# Reshaping a nanobody against riboflavin kinase

The surface this nanobody covers combines one face of a helix, neighbouring strands and several loops, with hydrophobic side chains lying among charged ones. It belongs to a riboflavin kinase from the Microgenomates group, and the sequence may represent just one domain.

Target: MINRWFREKVVKGDGSGKKIGFPTLNLDKQKLEGKIKEGIYACLVRYKKKVYPGVLFYGPRLVKRESHNVLEIYVIDFDKNIYGRKIEYKVKNFIRKVKNFKGTKELREEIAKDVAKTLKLLTNTKV

Starting nanobody (VHH): DVQLVESGGGLVQPGGSLRLSCAASESLLSLGPMAWYRQGPGEQRELVAVITKKGLPVYADSVKGRFTISRDNAKNMVYLLMSNLRPEDTAVYYCNRYLQGPWGQGTQVTVSS

This is the structural model for those sequences.
Amino acid sequence: MINRWFREKVVKGDGSGKKIGFPTLNLDKQKLEGKIKEGIYACLVRYKKKVYPGVLFYGPRLVKRESHNVLEIYVIDFDKNIYGRKIEYKVKNFIRKVKNFKGTKELREEIAKDVAKTLKLLTNTKV
Amino acid sequence: DVQLVESGGGLVQPGGSLRLSCAASESLLSLGPMAWYRQGPGEQRELVAVITKKGLPVYADSVKGRFTISRDNAKNMVYLLMSNLRPEDTAVYYCNRYLQGPWGQGTQVTVSS
């Protein structure tokens, strides 16, 4: 478990998360690469001194048939467009392995479960 | 800065119920997930429950099945319905944004016969 804040600039993704109700921040993976295994993680996100719970995806986008790892974070209840701005994030609990899904309904349902698990895992986190 | 005002605390017998209210000075939709915290005598403040803008509630294990968090985005109110109260639920209860300070005065809940 890495216990530090990483600072990264938010770059544009393809918007696919937004279409299913879970818009993500796309981030450079280099500082994190080799330090955690692929998977879905609970995380904390800090922006302008405010802290938010987040669901972090590190791995290949199997639904898009991509083989290289990407780093994305769904920041829970965060709907601001901050492309080009910097955020900080801290990796917390591992939730699950990366999965492939048959359709958008199954993907949406699994991400909703990830959100609930994230909030429960972070409920006892001190700020 | 947003102002969050807690109310509804009091003295209640074990097994009793209380409903806490939290009034926000700005739209709850702009504040993100909302939470109730509590701090007992000599204890650290702990998260009790959180609710997302879409209404997904999550609870600490110590209160699951007994407490219900809800939010009314139209009225800018967050609620905590506490049932089957126990002496260990005695604390000052605070409403705030999830994982965020600063803290107000809170509302005292005392569970005693």

All structures and binding outcomes here are computational estimates, and none has been measured. Residues are numbered sequentially along each chain, without an antibody numbering scheme. Every replacement is in the binder, within its recognition loops (CDR1, CDR2 and CDR3), and each mutant is built from and compared with the best design so far.

## Leu56 to Trp

Problem: Leu56 in CDR2 rests against Ala116 of the target helix. Might the Trp mutant be expected to bind more poorly?

Solution: Yes, poorer binding is expected. Trp56 finds no stable contact, and binder Tyr98 loses its packing against target Leu122. The large ring probably cannot reproduce leucine's fit.

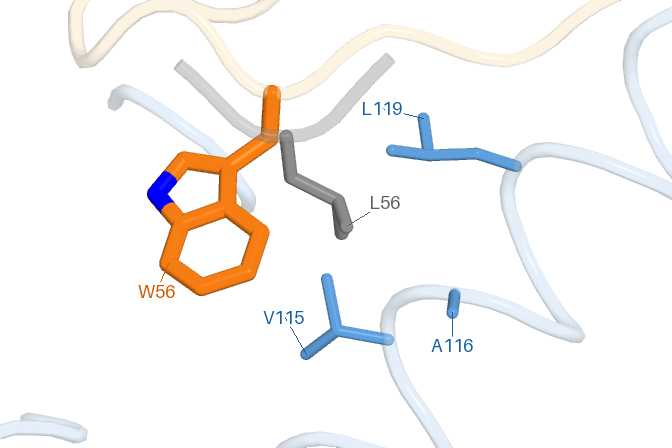
Leu56 to Trp, with the old side chain gray, the new one orange, and target Val115, Ala116 and Leu119 blue. Throughout, dashed lines are the polar contacts of just the one model drawn; a bond that most other predictions lack is treated as absent in the text.

## Thr52 to Gln and Leu56 to Met

Problem: In CDR2, Thr52 grazes target Ile76, Asp77 and Leu119, while Leu56 meets target Ala116. True or false: with Gln and Met here, the mutant would outperform the starting design.

Solution: False, the two are predicted to tie. Gln52 packs against Ile76 and Leu119, while Met56 has no lasting contact. A gain may offset a loss, but neither replacement is tested alone.

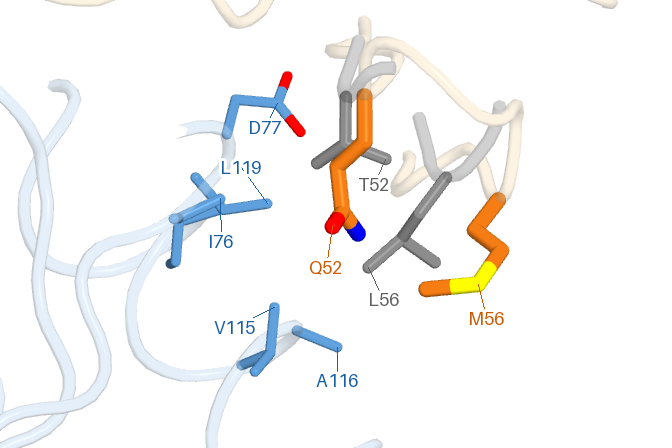
Thr52 to Gln and Leu56 to Met, with target Ile76, Asp77, Ala116 and Leu119.

## Lys53 to Ile

Problem: Lys53 in CDR2 lies against target Asp77, hydrogen-bonds to it through the backbone, and forms a salt bridge with target Asp79. How would you rate Lys53 to Ile for binding?

Solution: Neutral, the prediction suggests. Ile53 keeps both Asp77 contacts, so the lost salt bridge seems to be worth little.

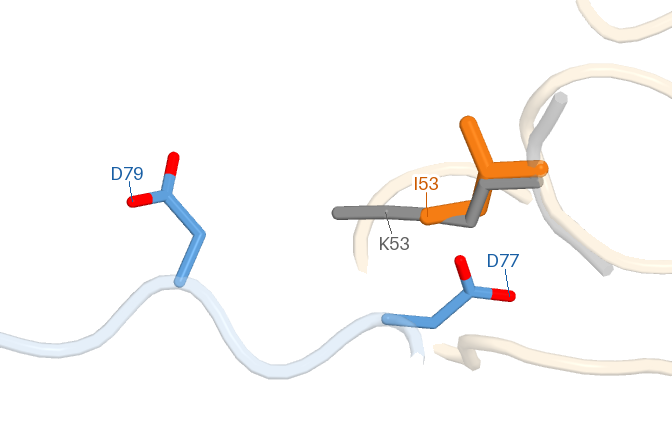
Lys53 to Ile, beside target Asp77 and Asp79.

## Pro33 to Tyr

Problem: Pro33 in CDR1 nestles against target Pro53 and Asp77. Would the nanobody bind better or worse with Tyr here?

Solution: Far worse, by prediction. Tyr33 reaches target Ile76, Asp77 and Leu119 and makes a backbone hydrogen bond to Asp77, but binder Lys53 loses its hold on both Asp77 and Asp79. The bulky ring may gain its contacts at CDR2's expense.

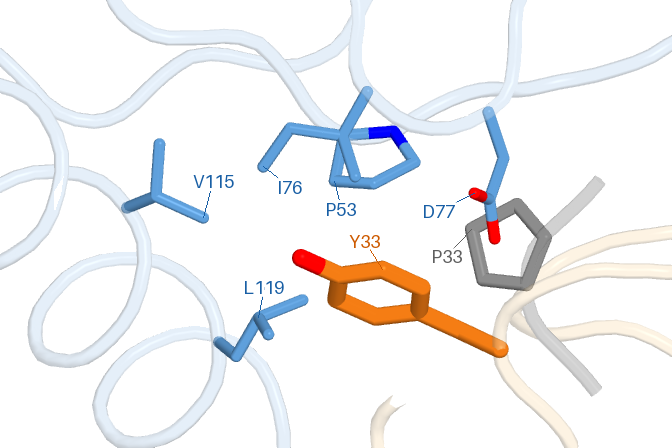
Pro33 to Tyr, with target Pro53, Ile76, Asp77 and Leu119.

## Gly32 to Ile and Val50 to Glu

Problem: Gly32 in CDR1 brushes target Asp77, and Val50 in CDR2 presses on target Leu119. Pick the word for binding with Ile32 and Glu50: stronger or weaker?

Solution: Much weaker, as modelled. The mutant cannot be placed reliably on the target. A charge against leucine or crowding at the former glycine could each be responsible.

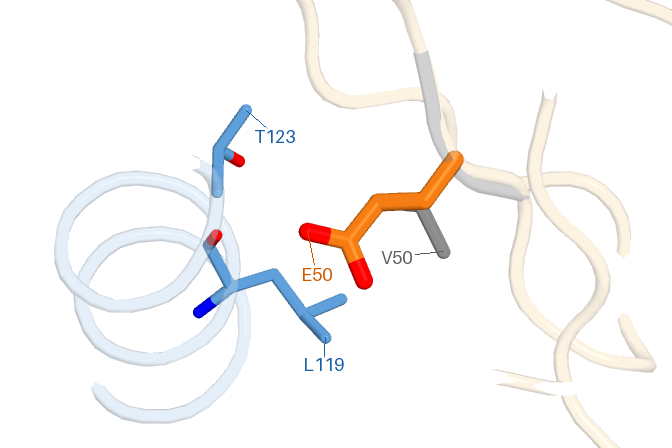
Val50 to Glu, with the mutant laid onto the earlier design's pose near target Leu119 and Thr123.

## Leu56 to Asn and Leu99 to Thr

Problem: Leu56 contacts target Ala116, while Leu99 in CDR3 skims target Leu44, Val51, Leu122, Thr125 and Val127. Might the mutant with Asn56 and Thr99 bind more poorly?

Solution: Yes, poorer binding is expected. Thr99 still skims most of those residues, but Asn56, like Trp and Met before it, makes no steady contact. Both replacements give up hydrophobic surface, so either may contribute.

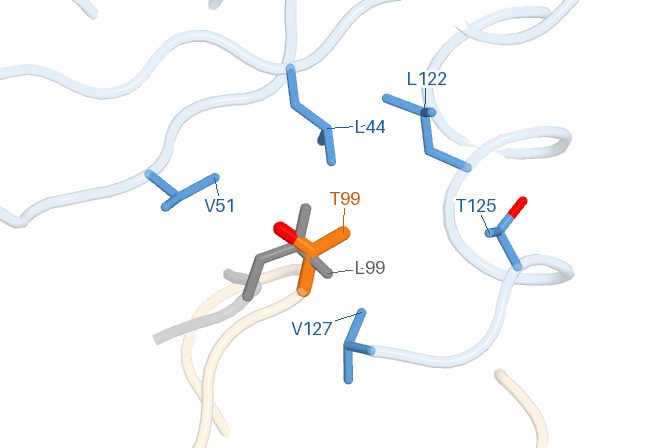
Leu99 to Thr, among target Leu44, Val51, Leu122, Thr125 and Val127.

## Pro33 to Arg

Problem: Pro33 touches target Pro53 and the acidic Asp77. True or false: an Arg here would outperform the best design so far.

Solution: False, it is predicted to underperform. Arg33 keeps the Pro53 contact, forms a salt bridge with Asp77 and hydrogen-bonds to the target backbone at Ile76. However, binder Lys53 loses its salt bridge and binder Val58 leaves target Leu119. Accommodating the longer side chain apparently costs more than it returns.

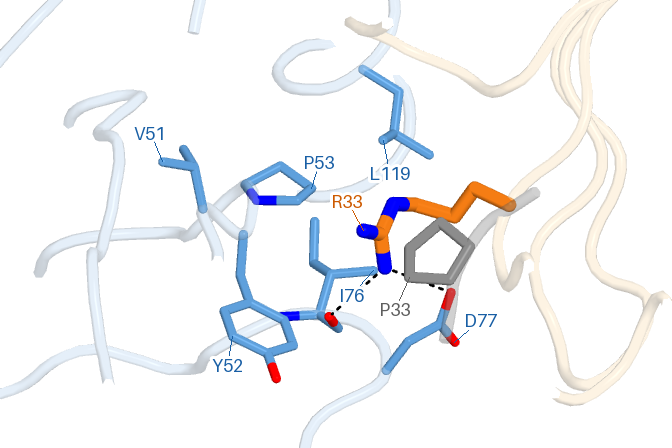
Pro33 to Arg, with target Pro53, Ile76 and Asp77.

## Tyr98 to Lys

Problem: Tyr98 in CDR3 sits among target Pro53, Leu119 and Leu122, hydrogen-bonding to the Leu122 backbone. Rate Tyr98 to Lys as a change to binding.

Solution: Very harmful, according to the prediction. Lys98 has no stable partner, and binder Gln100 loses its hydrogen bond to target Val51. A flexible, charged chain is probably a poor substitute for a ring on this hydrophobic patch.

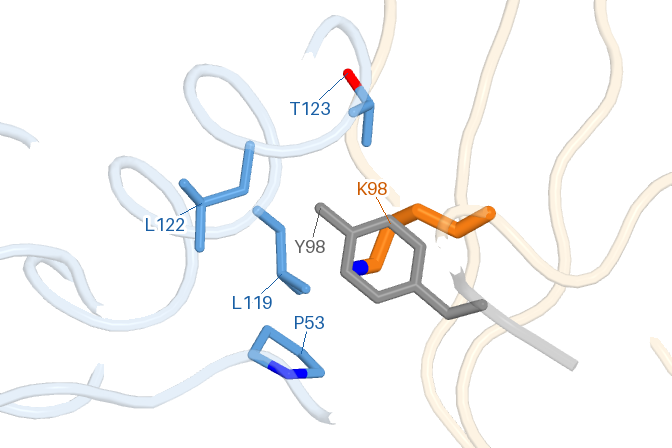
Tyr98 to Lys, with target Pro53, Leu119, Leu122 and Thr123.

## Tyr59 to Val

Problem: Tyr59 in CDR2 only just reaches target Lys120. Would binding be better or worse with Val?

Solution: Neither; it is predicted to be similar. Val59 makes the same marginal contact, which suggests that this ring adds little.

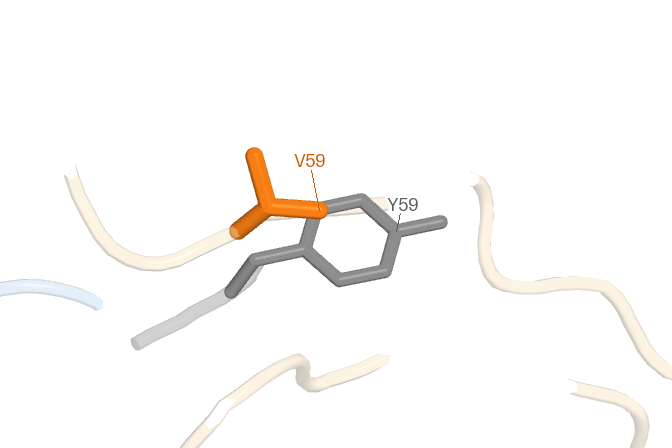
Tyr59 to Val, with no target residue close enough to draw.

## Pro33 to Tyr and Leu99 to Asp

Problem: Pro33 lies against target Pro53 and Asp77, and Leu99 skims the hydrophobic area around target Leu122. With Tyr33 and Asp99, is binding stronger or weaker?

Solution: Far weaker is the prediction, and no convincing bound arrangement emerges. Tyr33 is already very damaging alone, so the share due to Asp99 is unclear, although a charge seems ill suited to its surroundings.

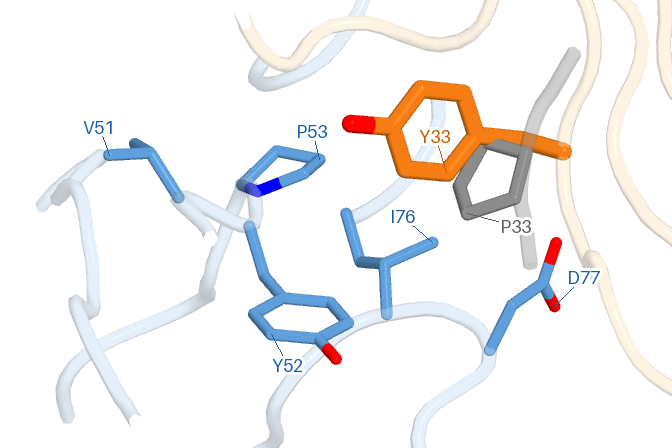
Pro33 to Tyr, near target Val51, Tyr52, Pro53, Ile76 and Asp77.

## Ser30 to Asp and Lys53 to Arg

Problem: Ser30 in CDR1 has no consistent target contact, while Lys53 engages target Asp77 and Asp79. Might the mutant with Asp30 and Arg53 bind more poorly?

Solution: No, it is expected to bind better, and both replacements are carried forward. Arg53 preserves the lysine's contacts, Asp30 grazes target Lys50, and binder Leu99 settles against target Leu122. Attraction between Asp30 and Lys50 may help, but neither replacement can be credited alone.

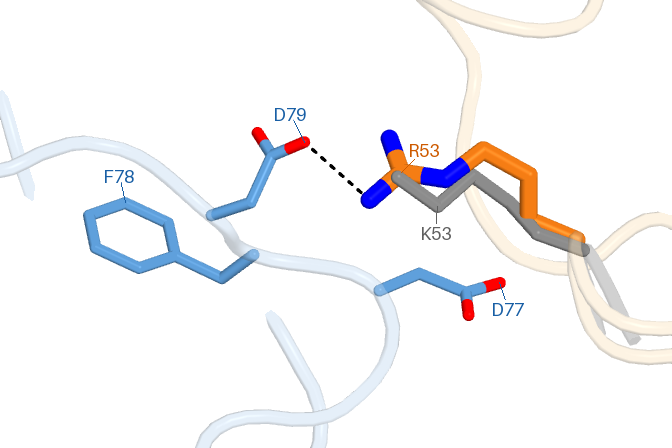
Lys53 to Arg, beside target Asp77, Phe78 and Asp79.

## Tyr98 to Phe

Problem: Tyr98 contacts target Pro53, Leu119 and Leu122, and its hydrogen bond now goes to the Leu119 backbone. True or false: the Phe mutant would outperform the best design so far.

Solution: False, a tie is predicted, and Tyr stays. Phe98 retains Pro53 and Leu122, while its CDR3 neighbours adjust their packing. The ring appears to matter more than the hydroxyl.

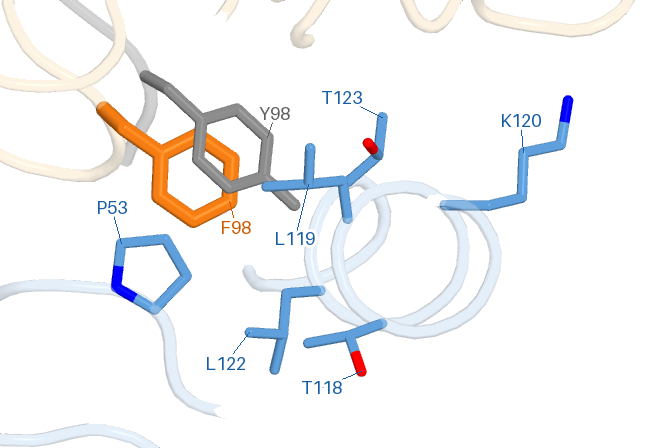
Tyr98 to Phe, with target Pro53, Leu119 and Leu122.

## Pro57 to Ala

Problem: Pro57 in CDR2 makes no sustained contact with the target. How would you rate Pro57 to Ala?

Solution: Beneficial, the prediction says, so Ala57 is kept. It has no sustained contact either, so contacts do not explain the gain. Removing proline's backbone restraint might help the loop settle.

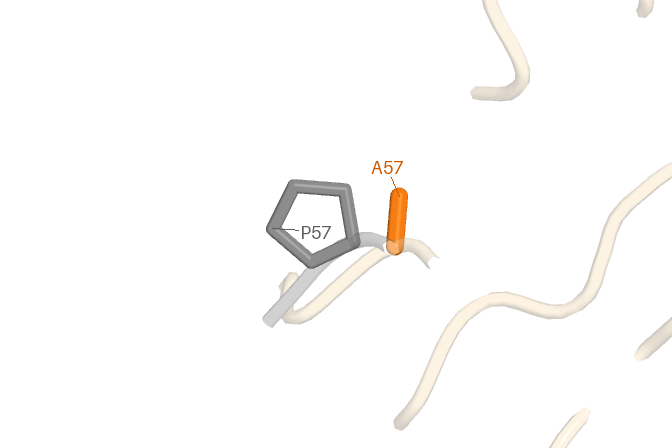
Pro57 to Ala, with no target residue near enough to show.

## Lys54 to Arg

Problem: Lys54 in CDR2 now only brushes target Asp77. Would the nanobody bind better or worse with Arg?

Solution: Neither; modelled binding is similar, and Lys stays. Arg54 hydrogen-bonds to the backbone of target Gly21, perhaps gaining little over bonding to water.

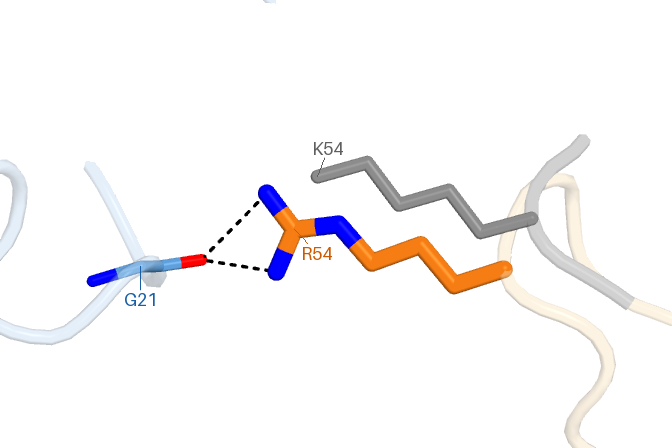
Lys54 to Arg, near target Gly21.

## Gln100 to Asn

Problem: Gln100 in CDR3 hydrogen-bonds to the backbone of target Val51. Pick the word for the Asn mutant's binding: stronger or weaker?

Solution: Stronger, as computed, and Asn100 is carried forward. It keeps the bond and also packs against Val51. Binder Leu99 gains packing with target Leu44 and Val51, and binder Tyr59 gains a backbone hydrogen bond to target Lys120. An amide one carbon shorter plausibly draws CDR3 closer to the strand.

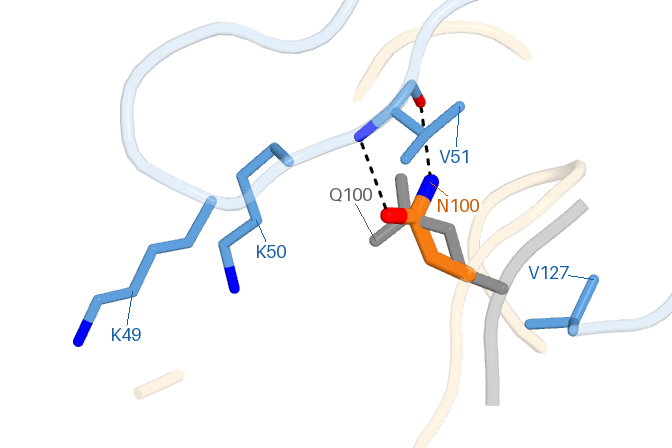
Gln100 to Asn, with target Lys49, Lys50, Val51 and Val127.

## Tyr98 to Gly

Problem: Tyr98 still spans target Pro53, Leu119 and Leu122. Might the Gly mutant be expected to bind more poorly?

Solution: Yes, much poorer binding is expected. Gly98 merely grazes target Thr123, and new contacts elsewhere do not compensate. As with Lys, losing the ring probably leaves the hydrophobic patch poorly covered.

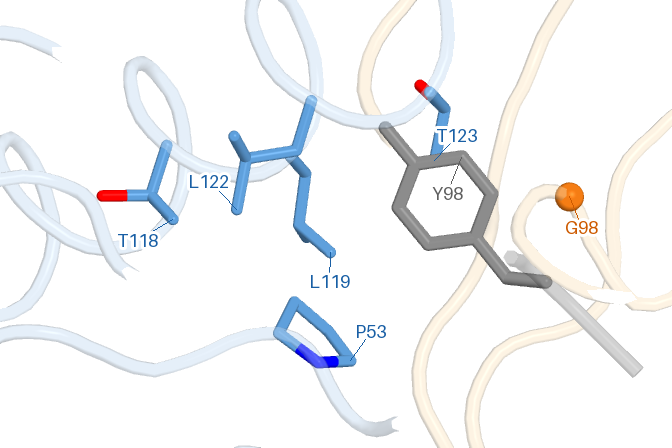
Tyr98 to Gly, with target Pro53, Leu119, Leu122 and Thr123.

## Pro33 to Ile

Problem: Pro33 remains against target Pro53 and Asp77. True or false: an Ile here would outperform the best design so far.

Solution: False, it is predicted to underperform. Ile33 keeps both contacts and binder Arg53 gains bonds to Asp77, but binder Leu56 and Tyr59 lose contacts with the target helix. Once again, proline's compact, rigid ring seems to let CDR2 sit well.

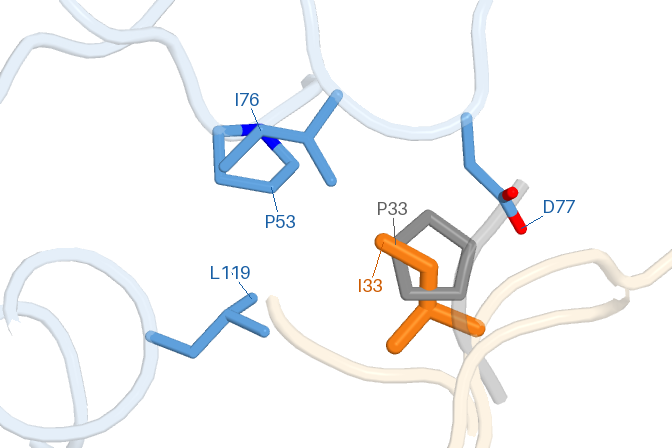
Pro33 to Ile, with target Pro53, Ile76, Asp77 and Leu119.

## Arg53 to His

Problem: Arg53 has packing and a backbone hydrogen bond with target Asp77, plus a salt bridge to target Asp79. Rate Arg53 to His as a change to binding.

Solution: Neutral, by prediction, so Arg stays. His53 holds both Asp77 contacts, and binder Lys54 gains a hydrogen bond to target Gly21. The salt bridge is lost and again looks dispensable.

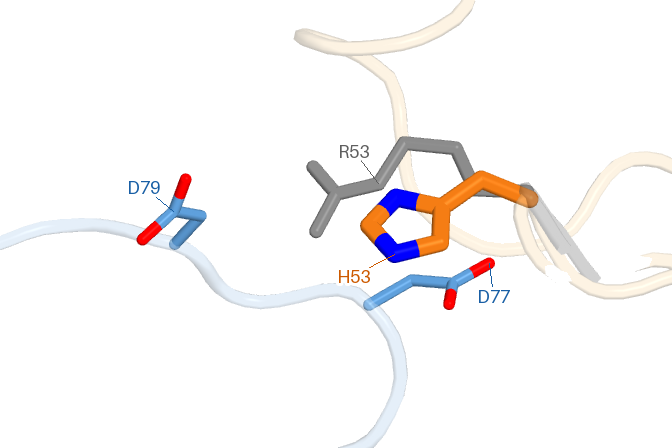
Arg53 to His, beside target Asp77 and Asp79.

## Arg53 to Leu and Tyr98 to Phe

Problem: Arg53 engages target Asp77 and Asp79, while Tyr98 covers target Pro53, Leu119 and Leu122. Would binding be better or worse with Leu53 and Phe98?

Solution: Neither; it is computed to be similar, and the pair is not adopted. Leu53 keeps the Asp77 contacts and Phe98 keeps the ring's packing. The salt bridge and the tyrosine's hydrogen bond disappear, supporting the inference that both are secondary.

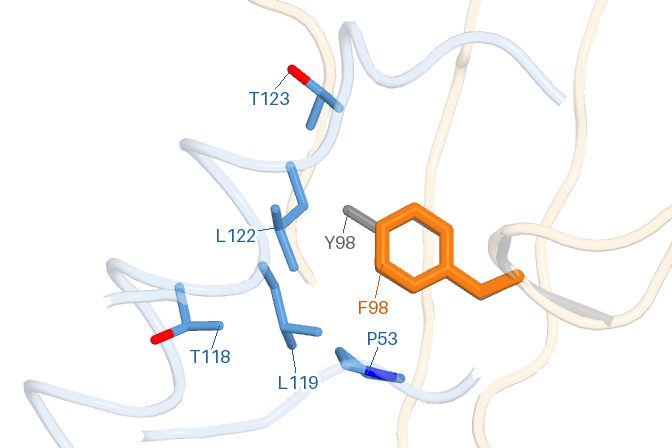
Tyr98 to Phe, with target Pro53, Thr118, Leu119, Leu122 and Thr123.

## The resulting design

The best design overall carries Ser30 to Asp, Lys53 to Arg, Pro57 to Ala and Gln100 to Asn. It is predicted to bind far better than the starting nanobody, with a confidently modelled interface.

Final sequence: DVQLVESGGGLVQPGGSLRLSCAASESLLDLGPMAWYRQGPGEQRELVAVITRKGLAVYADSVKGRFTISRDNAKNMVYLLMSNLRPEDTAVYYCNRYLNGPWGQGTQVTVSS

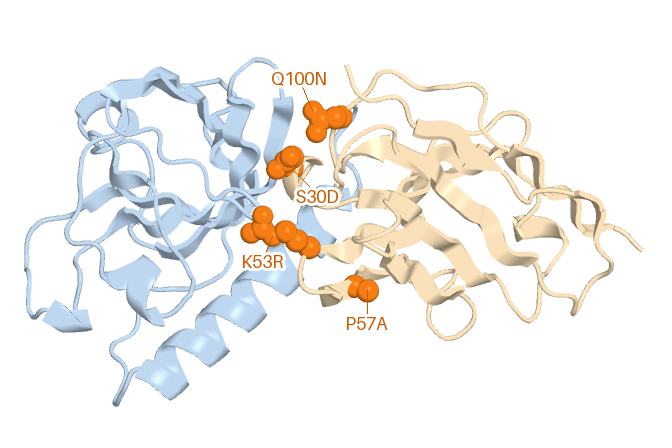
The final complex, with the target pale blue, the binder pale orange and the side chains that differ from the start as orange spheres.

## What this target wants from a binder

The predictions favor an aromatic ring, Tyr or Phe, at binder position 98, covering target Pro53, Leu119 and Leu122. Beside it, Leu99 lies on more hydrophobic surface, and the short amide of Asn100 is preferred to Gln against the target strand at Val51.

In CDR1 they favor Pro33 over every alternative tried. In CDR2, Val50, Leu56 and Val58 meet the target helix, and Ala is preferred to Pro at 57. Binder position 53 accepts Lys, Arg, His, Ile or Leu, all of which keep the packing and backbone hydrogen bond with target Asp77. Asp30 is supported only in combination with Arg53.

The predictions argue against removing the ring at 98, enlarging residue 33 or putting Trp at 56. Acidic side chains at 50 and 99 also look risky, although both appear only in double mutants. Above all, avoid gaining a contact at one position by disturbing the fit of its neighbours.